Side-chain changes in a minibinder against a 2',5' RNA ligase family protein

The target is a 2',5' RNA ligase family protein from Actinomycetes.

Target sequence: MALAVCLLFDRRSDRAVRSLWDRLESVGVPSLRSHTHGRHLPHVSYAVLRQWDDGAVRAALAGIDDGDPVELDFDGMGVFRRGRVWLAAGVSADFVARQQRVVAAVATAGADLHKHYRPGVWLPHCSLAPRATLSQLPDVAAAVMDVLPLHTRLDRAALINSGTGDVHPLPAMP

Starting binder, 66 residues: DDDDMEPYLLLRPPPDGRGTLSMTLEEALSENRIIVVFENKRTGKTIRALLTEVDGRIKMETLERS

Predicted starting complex, target first:
Amino acid sequence: MALAVCLLFDRRSDRAVRSLWDRLESVGVPSLRSHTHGRHLPHVSYAVLRQWDDGAVRAALAGIDDGDPVELDFDGMGVFRRGRVWLAAGVSADFVARQQRVVAAVATAGADLHKHYRPGVWLPHCSLAPRATLSQLPDVAAAVMDVLPLHTRLDRAALINSGTGDVHPLPAMP
Amino acid sequence: DDDDMEPYLLLRPPPDGRGTLSMTLEEALSENRIIVVFENKRTGKTIRALLTEVDGRIKMETLERS
């Protein structure tokens, strides 16, 4: 169980990501659409916390000024260990700085930051499928690479519990 | 899984090419070993590669370039 500090896509971008989920399902690859609790939202995480206090995290994030919507161009398809498929984002210096402020804020809240979200190590991404097999990767690539680069806009933020799927909207966008 | 976030394969189109990189299955040697061909559709250049999955990780060995 983990808590993610996330950006959520605007309506058009959200539909585009969900369309990719559907394309993966159509070639027999389970996507996040059908994974676990079934309530997954397309998102990009700034931080993932392994241990946290909800009140402290919300209070720390409330101290960050509301930011403008973020435009991300996804221009790669990545595979993490055990076949987790994701879209890789190009990033601006501003986006990197925003992530650093989020990490600093949750650190003041005493949260245990997941090692892959440390500044300088973090790979911004949007997940598509939890577990593609090795032999499925050519079909996955065929489904995904045709739509790249995917131009997206993220205009909301939320805390998402990865175990339950619970979503807590944030009033400001870090 | 913490380990699930270690990247082992990244496919990226050429800088000015949309949809120009393809990946095609040439042969499945086993469930954990496949031969694929990557093609840049703009240039026609190919890389033939062996992908092996060991302990949840994918390793890539280039077999041939054109």

Every structure and effect on binding described here was computed rather than measured, and is at best a reasonable guess.

1. What I34E produced was weaker predicted binding than the starting design, the first baseline. The binder's I34, in strand 3, had rested against the target's L134, S135 and P138, and the mutant could not be placed reliably. A charged carboxylate probably suited this largely nonpolar helical patch poorly.

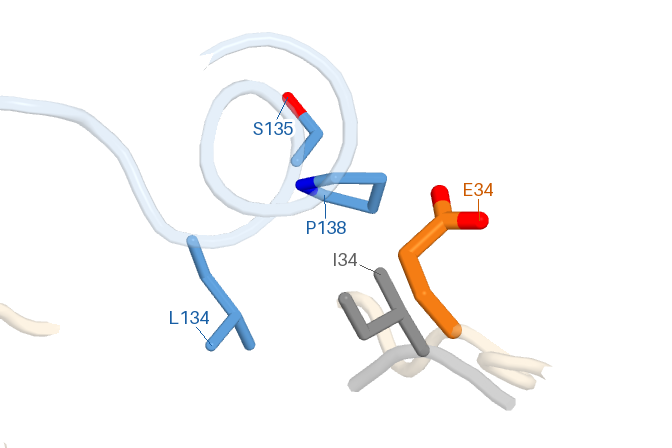
I34E overlaid on the earlier pose near L134, S135 and P138, with the old side chain gray, the new one orange and target residues blue. The close-ups each come from a single predicted structure, whose polar contacts are dashed; some don't hold up in repeat predictions, and the text doesn't count them.

2. With G56S swapped in, the binder was predicted to bind much like the baseline. The loop glycine had formed a backbone hydrogen bond with the target's R82, whereas serine lay against that residue instead. The exchange apparently came out even, and G56 stayed.

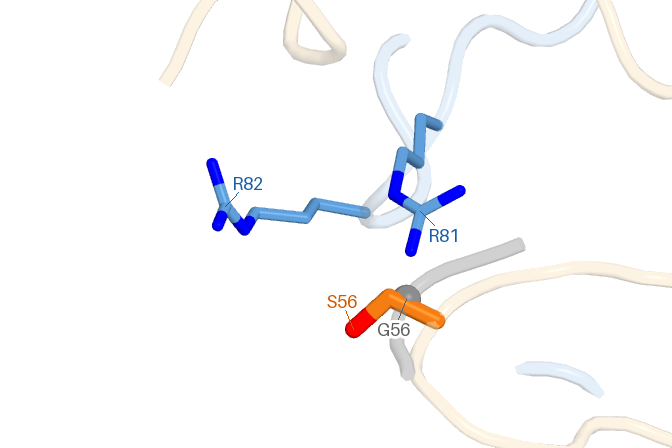
G56S beside the target's R81 and R82.

3. Relative to the baseline, L11R was predicted to bind far worse. L11, in binder strand 1, had paired its backbone with the target's M77 and set its side chain against M145. The mutant had no dependable pose, suggesting that a long, charged side chain could not replace leucine against the nonpolar methionine.

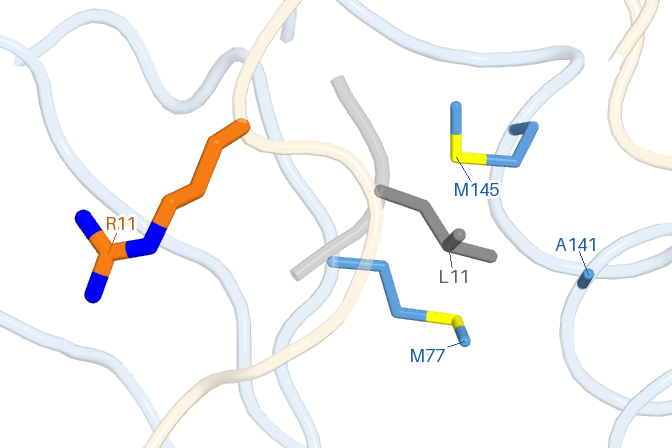
L11R overlaid on the earlier pose near the target's M77, A141 and M145.

4. Introduced into the binder, V36T gave a severely compromised predicted affinity. V36, in strand 3, had only grazed the target's P138, yet the mutant's placement became uncertain. So slight a contact hardly explains the loss. Replacing a methyl with a hydroxyl may have disturbed the binder's own packing.

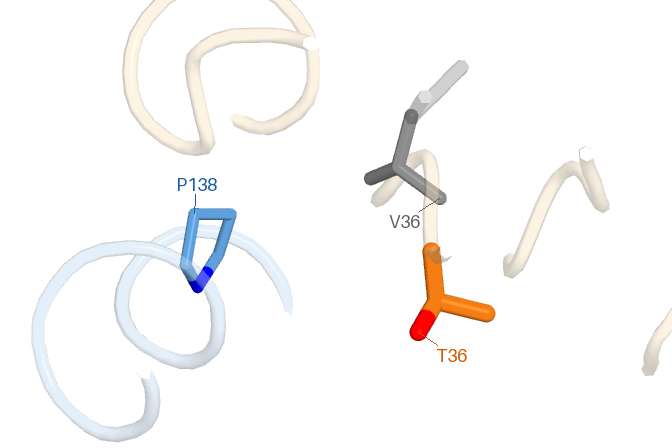
V36T overlaid on the earlier pose near the target's P138.

5. Computationally, the binder carrying I34P compared very unfavorably with the baseline. No reliable pose replaced isoleucine's fit against the target's L134, S135 and P138. Proline lacks a backbone NH and probably distorted strand 3. Together with I34E, this suggested a need for a nonpolar residue that also suits a strand.

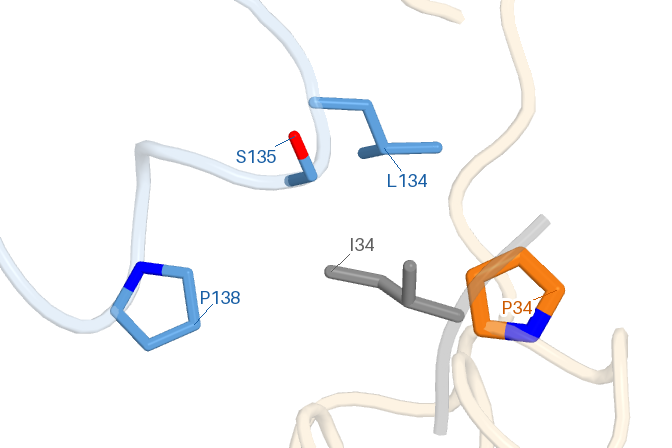
I34P with the target's L134, S135 and P138.

6. What D2H produced was essentially unaltered predicted binding. Near the binder's N-terminus, aspartate had made a salt bridge with the target's R50 and a hydrogen bond to H116. Histidine instead met V48 and H114, hydrogen bonding to the latter. This end of the chain seemed able to trade partners freely, and D2 remained.

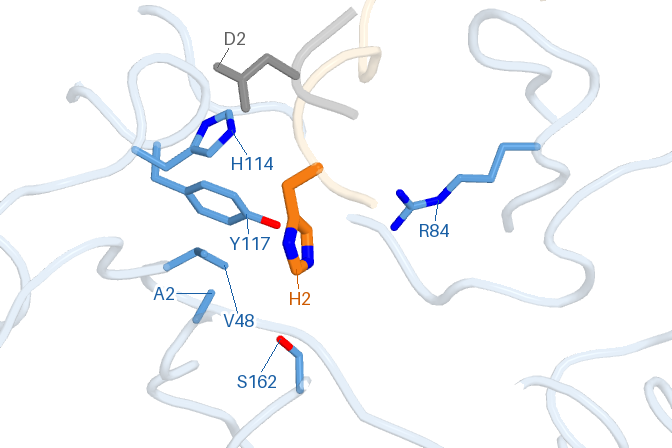
D2H, with the old binder overlaid on the new pose, near the target's V48, H114 and Y117.

7. With P13A swapped in, modelled binding ended up about level with the baseline. P13, in strand 1, had touched the target's D75, M145 and L148. Alanine kept the L148 contact and, having a backbone NH, could hydrogen bond with the backbone of D75. The binder's R12 also gained a salt bridge with D75, while its R18 left the target's P149. Gains and losses plausibly cancelled.

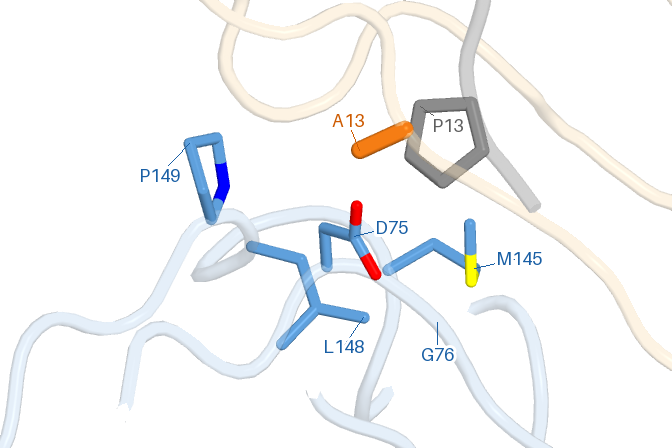
P13A among the target's D75, M145, L148 and P149.

8. Relative to the baseline, P13V was predicted to bind better, and it became the new baseline. Like alanine, valine bonded to the backbone of the target's D75 and touched L148, so that bond alone cannot explain the gain. Its branched side chain may have favored the strand and filled the space better. The binder's N-terminus also shifted: D3 and M5 gained hydrogen bonds to the target's H116, while D4 and E6 lost bonds to the target's R82 and R81, respectively.

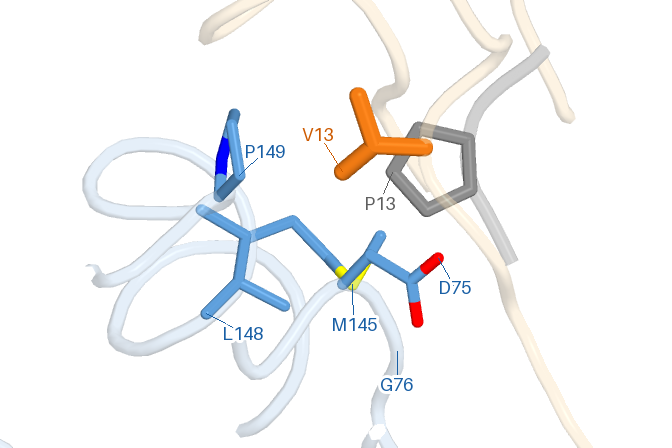
P13V among the target's D75, M145, L148 and P149.

9. Introduced into this baseline, V13W lowered the predicted affinity. Tryptophan kept the backbone bond with the target's D75 but lay against D75 and P149 rather than L148. The binder's R18 lost its contact with P149, and the new hydrogen bonds to the target's H116 disappeared. The ring was probably too bulky for a site that suited valine.

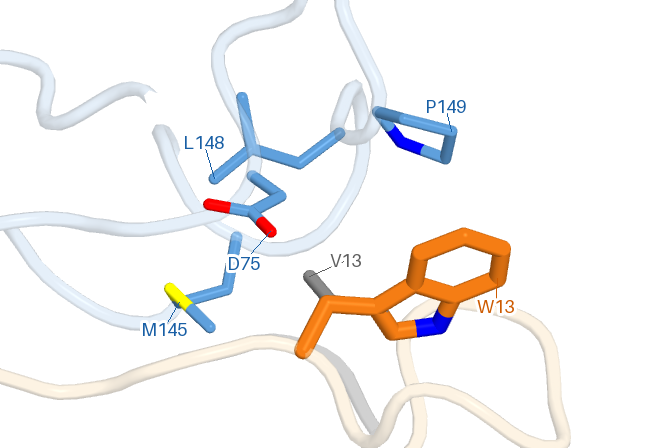
V13W near the target's D75, L148 and P149.

10. Computationally, the binder carrying N32D bound comparably to the baseline. Asparagine and aspartate, similar in size and both polar, each just brushed the target's L134 from a binder loop. The binder's R18 gained a hydrogen bond to the backbone of the target's V147 without evident benefit, and N32 was retained.

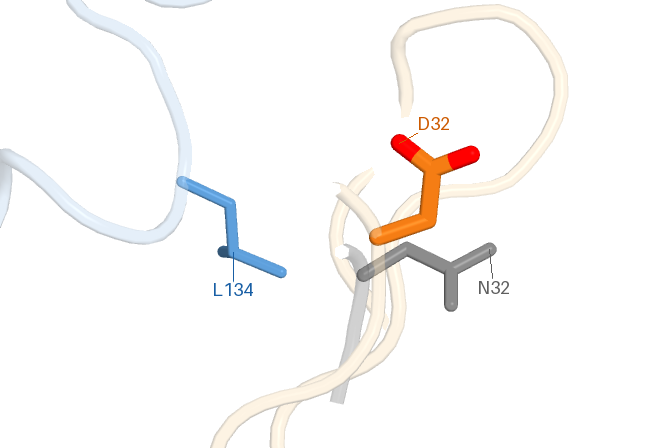
N32D near the target's L134.

11. What R12H produced was weaker predicted binding. From strand 1, arginine had formed a salt bridge with the target's D75. Histidine still touched and hydrogen bonded to D75, but being mostly uncharged, it probably offered less attraction. The binder's E53 also lost contact with the target's L134.

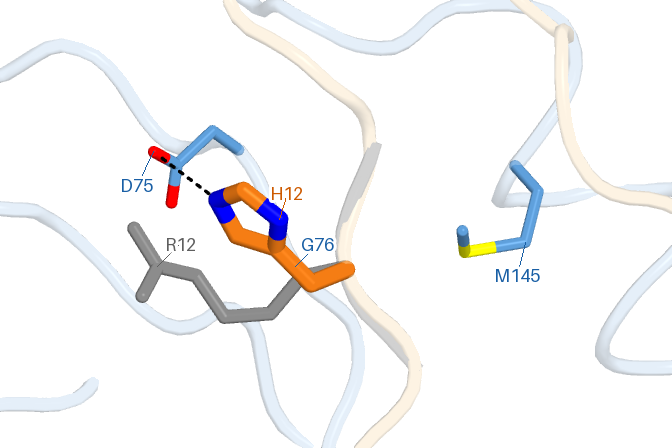
R12H beside the target's D75, G76 and M145.

12. With N32I swapped in, the design ended up a far weaker binder in the prediction, with no trustworthy pose. Asparagine's faint contact with the target's L134 does not account for this. Since aspartate was tolerated, the binder's loop may have needed a small polar residue, or a backbone shape that branched isoleucine resists.

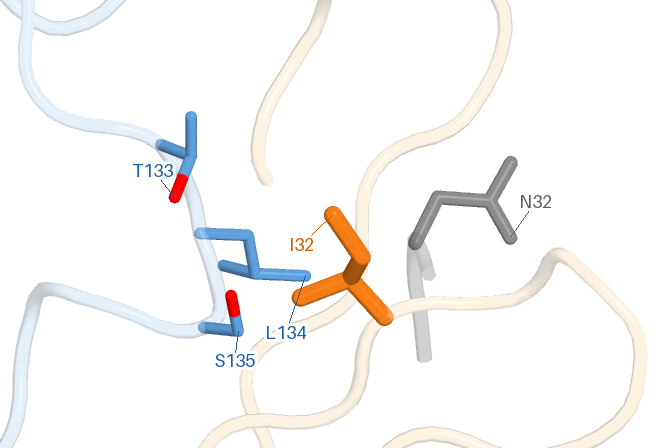
N32I overlaid on the earlier pose near the target's T133, L134 and S135.

13. Relative to the baseline, T20S was predicted to bind better, and it was carried forward alongside P13V. Neither residue at this loop position made lasting contact with the target, so the effect was presumably indirect. The binder's V13, R18 and I34 gained contacts with the target's P149, V147 and S135, respectively, while its N-terminus lost bonds to H116 and R81. Removing a methyl may have let the loop settle, though the contacts leave the cause unclear.

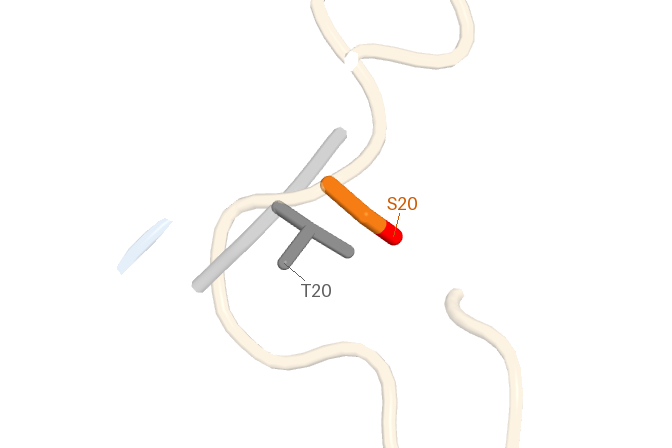
T20S, with no target residue close enough to be drawn.

14. Introduced into the binder, E31R sharply reduced the predicted affinity and left the binding pose in doubt. The loop glutamate had scarcely reached the target's L134, so the contacts offer no explanation. Reversing its charge might have upset interactions within the binder.

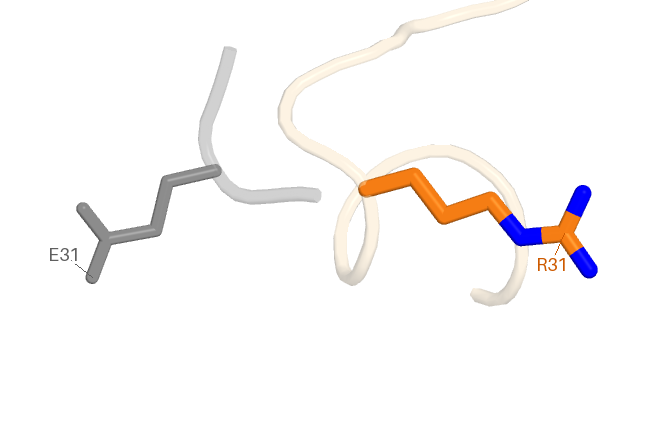
E31R overlaid on the earlier pose, with no target residue close enough to be drawn.

15. Computationally, the binder carrying Y8D compared very favorably with the baseline and replaced it. In strand 1, aspartate kept the backbone bond with the target's V79 but gave up tyrosine's packing against F80 and R81. The binder's L10 gained contact with the target's W86, while its I34 left S135. A smaller residue may have let the strand seat better. Negative charge could also suit the nearby R81, although D8 formed no salt bridge.

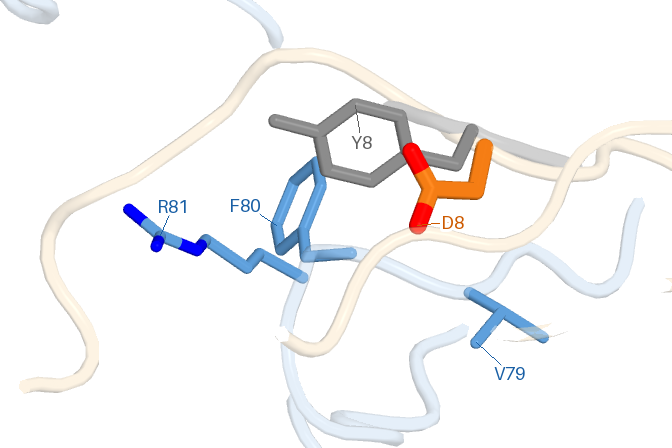
Y8D beside the target's V79, F80 and R81.

16. What N32D produced on this newer baseline was again unaltered predicted binding. Both side chains only skimmed the target's L134, supporting the idea that this loop position accepts either small polar residue. The change was not kept.

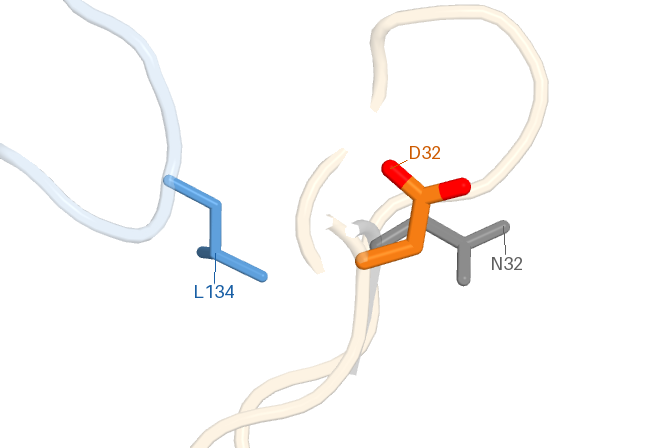
N32D in the later baseline, near the target's L134.

17. With R33M swapped in, the binder was expected to bind about as well as the baseline. Arginine and methionine, in strand 3, both made only marginal contact with the target's L134, and the binder's distant D2 picked up the target's K115. Positive charge seemed dispensable here, but R33 stayed.

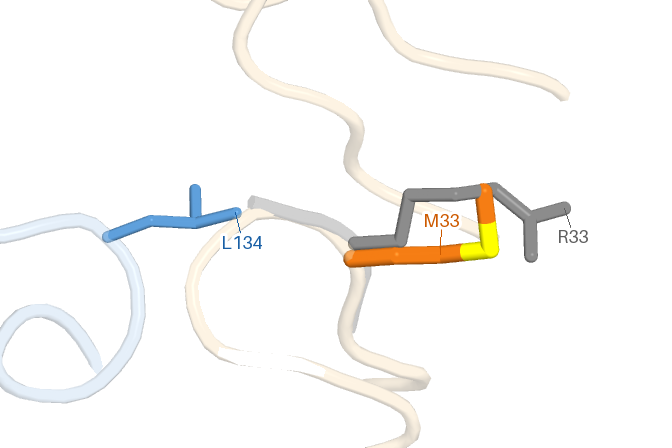
R33M near the target's L134.

18. Relative to the baseline, P7E was predicted to bind far worse. Just before strand 1, proline had nestled against the target's F80, W86 and L123, whereas glutamate hardly reached F80. The binder's L10 also lost the target's W86, and its R18 lost V147 and P149. A flexible, charged residue probably fitted this hydrophobic patch poorly and unsettled the adjoining strand.

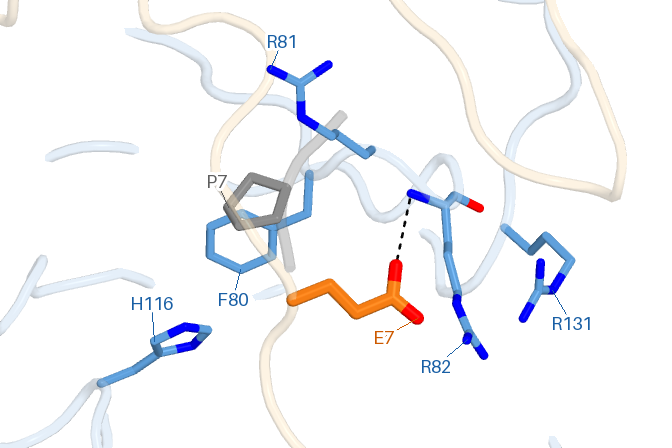
P7E, with the old binder overlaid on the new pose, near the target's F80, R81 and R82.

The best design was mutant 15, carrying Y8D/P13V/T20S. It had a confidently modelled interface and was predicted to bind far better than the starting design.

Final sequence: DDDDMEPDLLLRVPPDGRGSLSMTLEEALSENRIIVVFENKRTGKTIRALLTEVDGRIKMETLERS

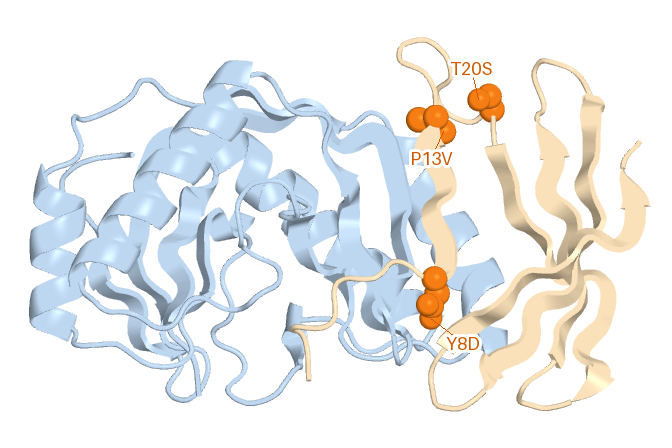
The final complex, with the target pale blue, the binder pale orange and the side chains changed by Y8D/P13V/T20S as orange spheres.

For this target, the predictions favor a binder strand, positions 8 to 13, whose backbone pairs with the target's V79, M77 and D75. Along it they favor aspartate over tyrosine at 8, leucine at 11 against the target's M145, arginine at 12 for D75, and a medium-sized branched residue at 13 beside L148.

They also favor nonpolar cover on both sides of that strand. The binder's M5, P7 and L10 covered the patch formed by the target's F80, W86 and L123. Its L21, M23, L25, I34, L51 and I58 covered the helical surface from the target's L134 to M145, although of these only I34 was varied.

With little or no target contact, the predictions still prefer serine at binder position 20, glutamate at 31, a small polar residue at 32 and valine at 36. Positions 2, 33 and 56 tolerated the changes tried. The predictions argue against charge at 7, 11 or 34, proline at 34, histidine at 12 and a bulky ring at 13.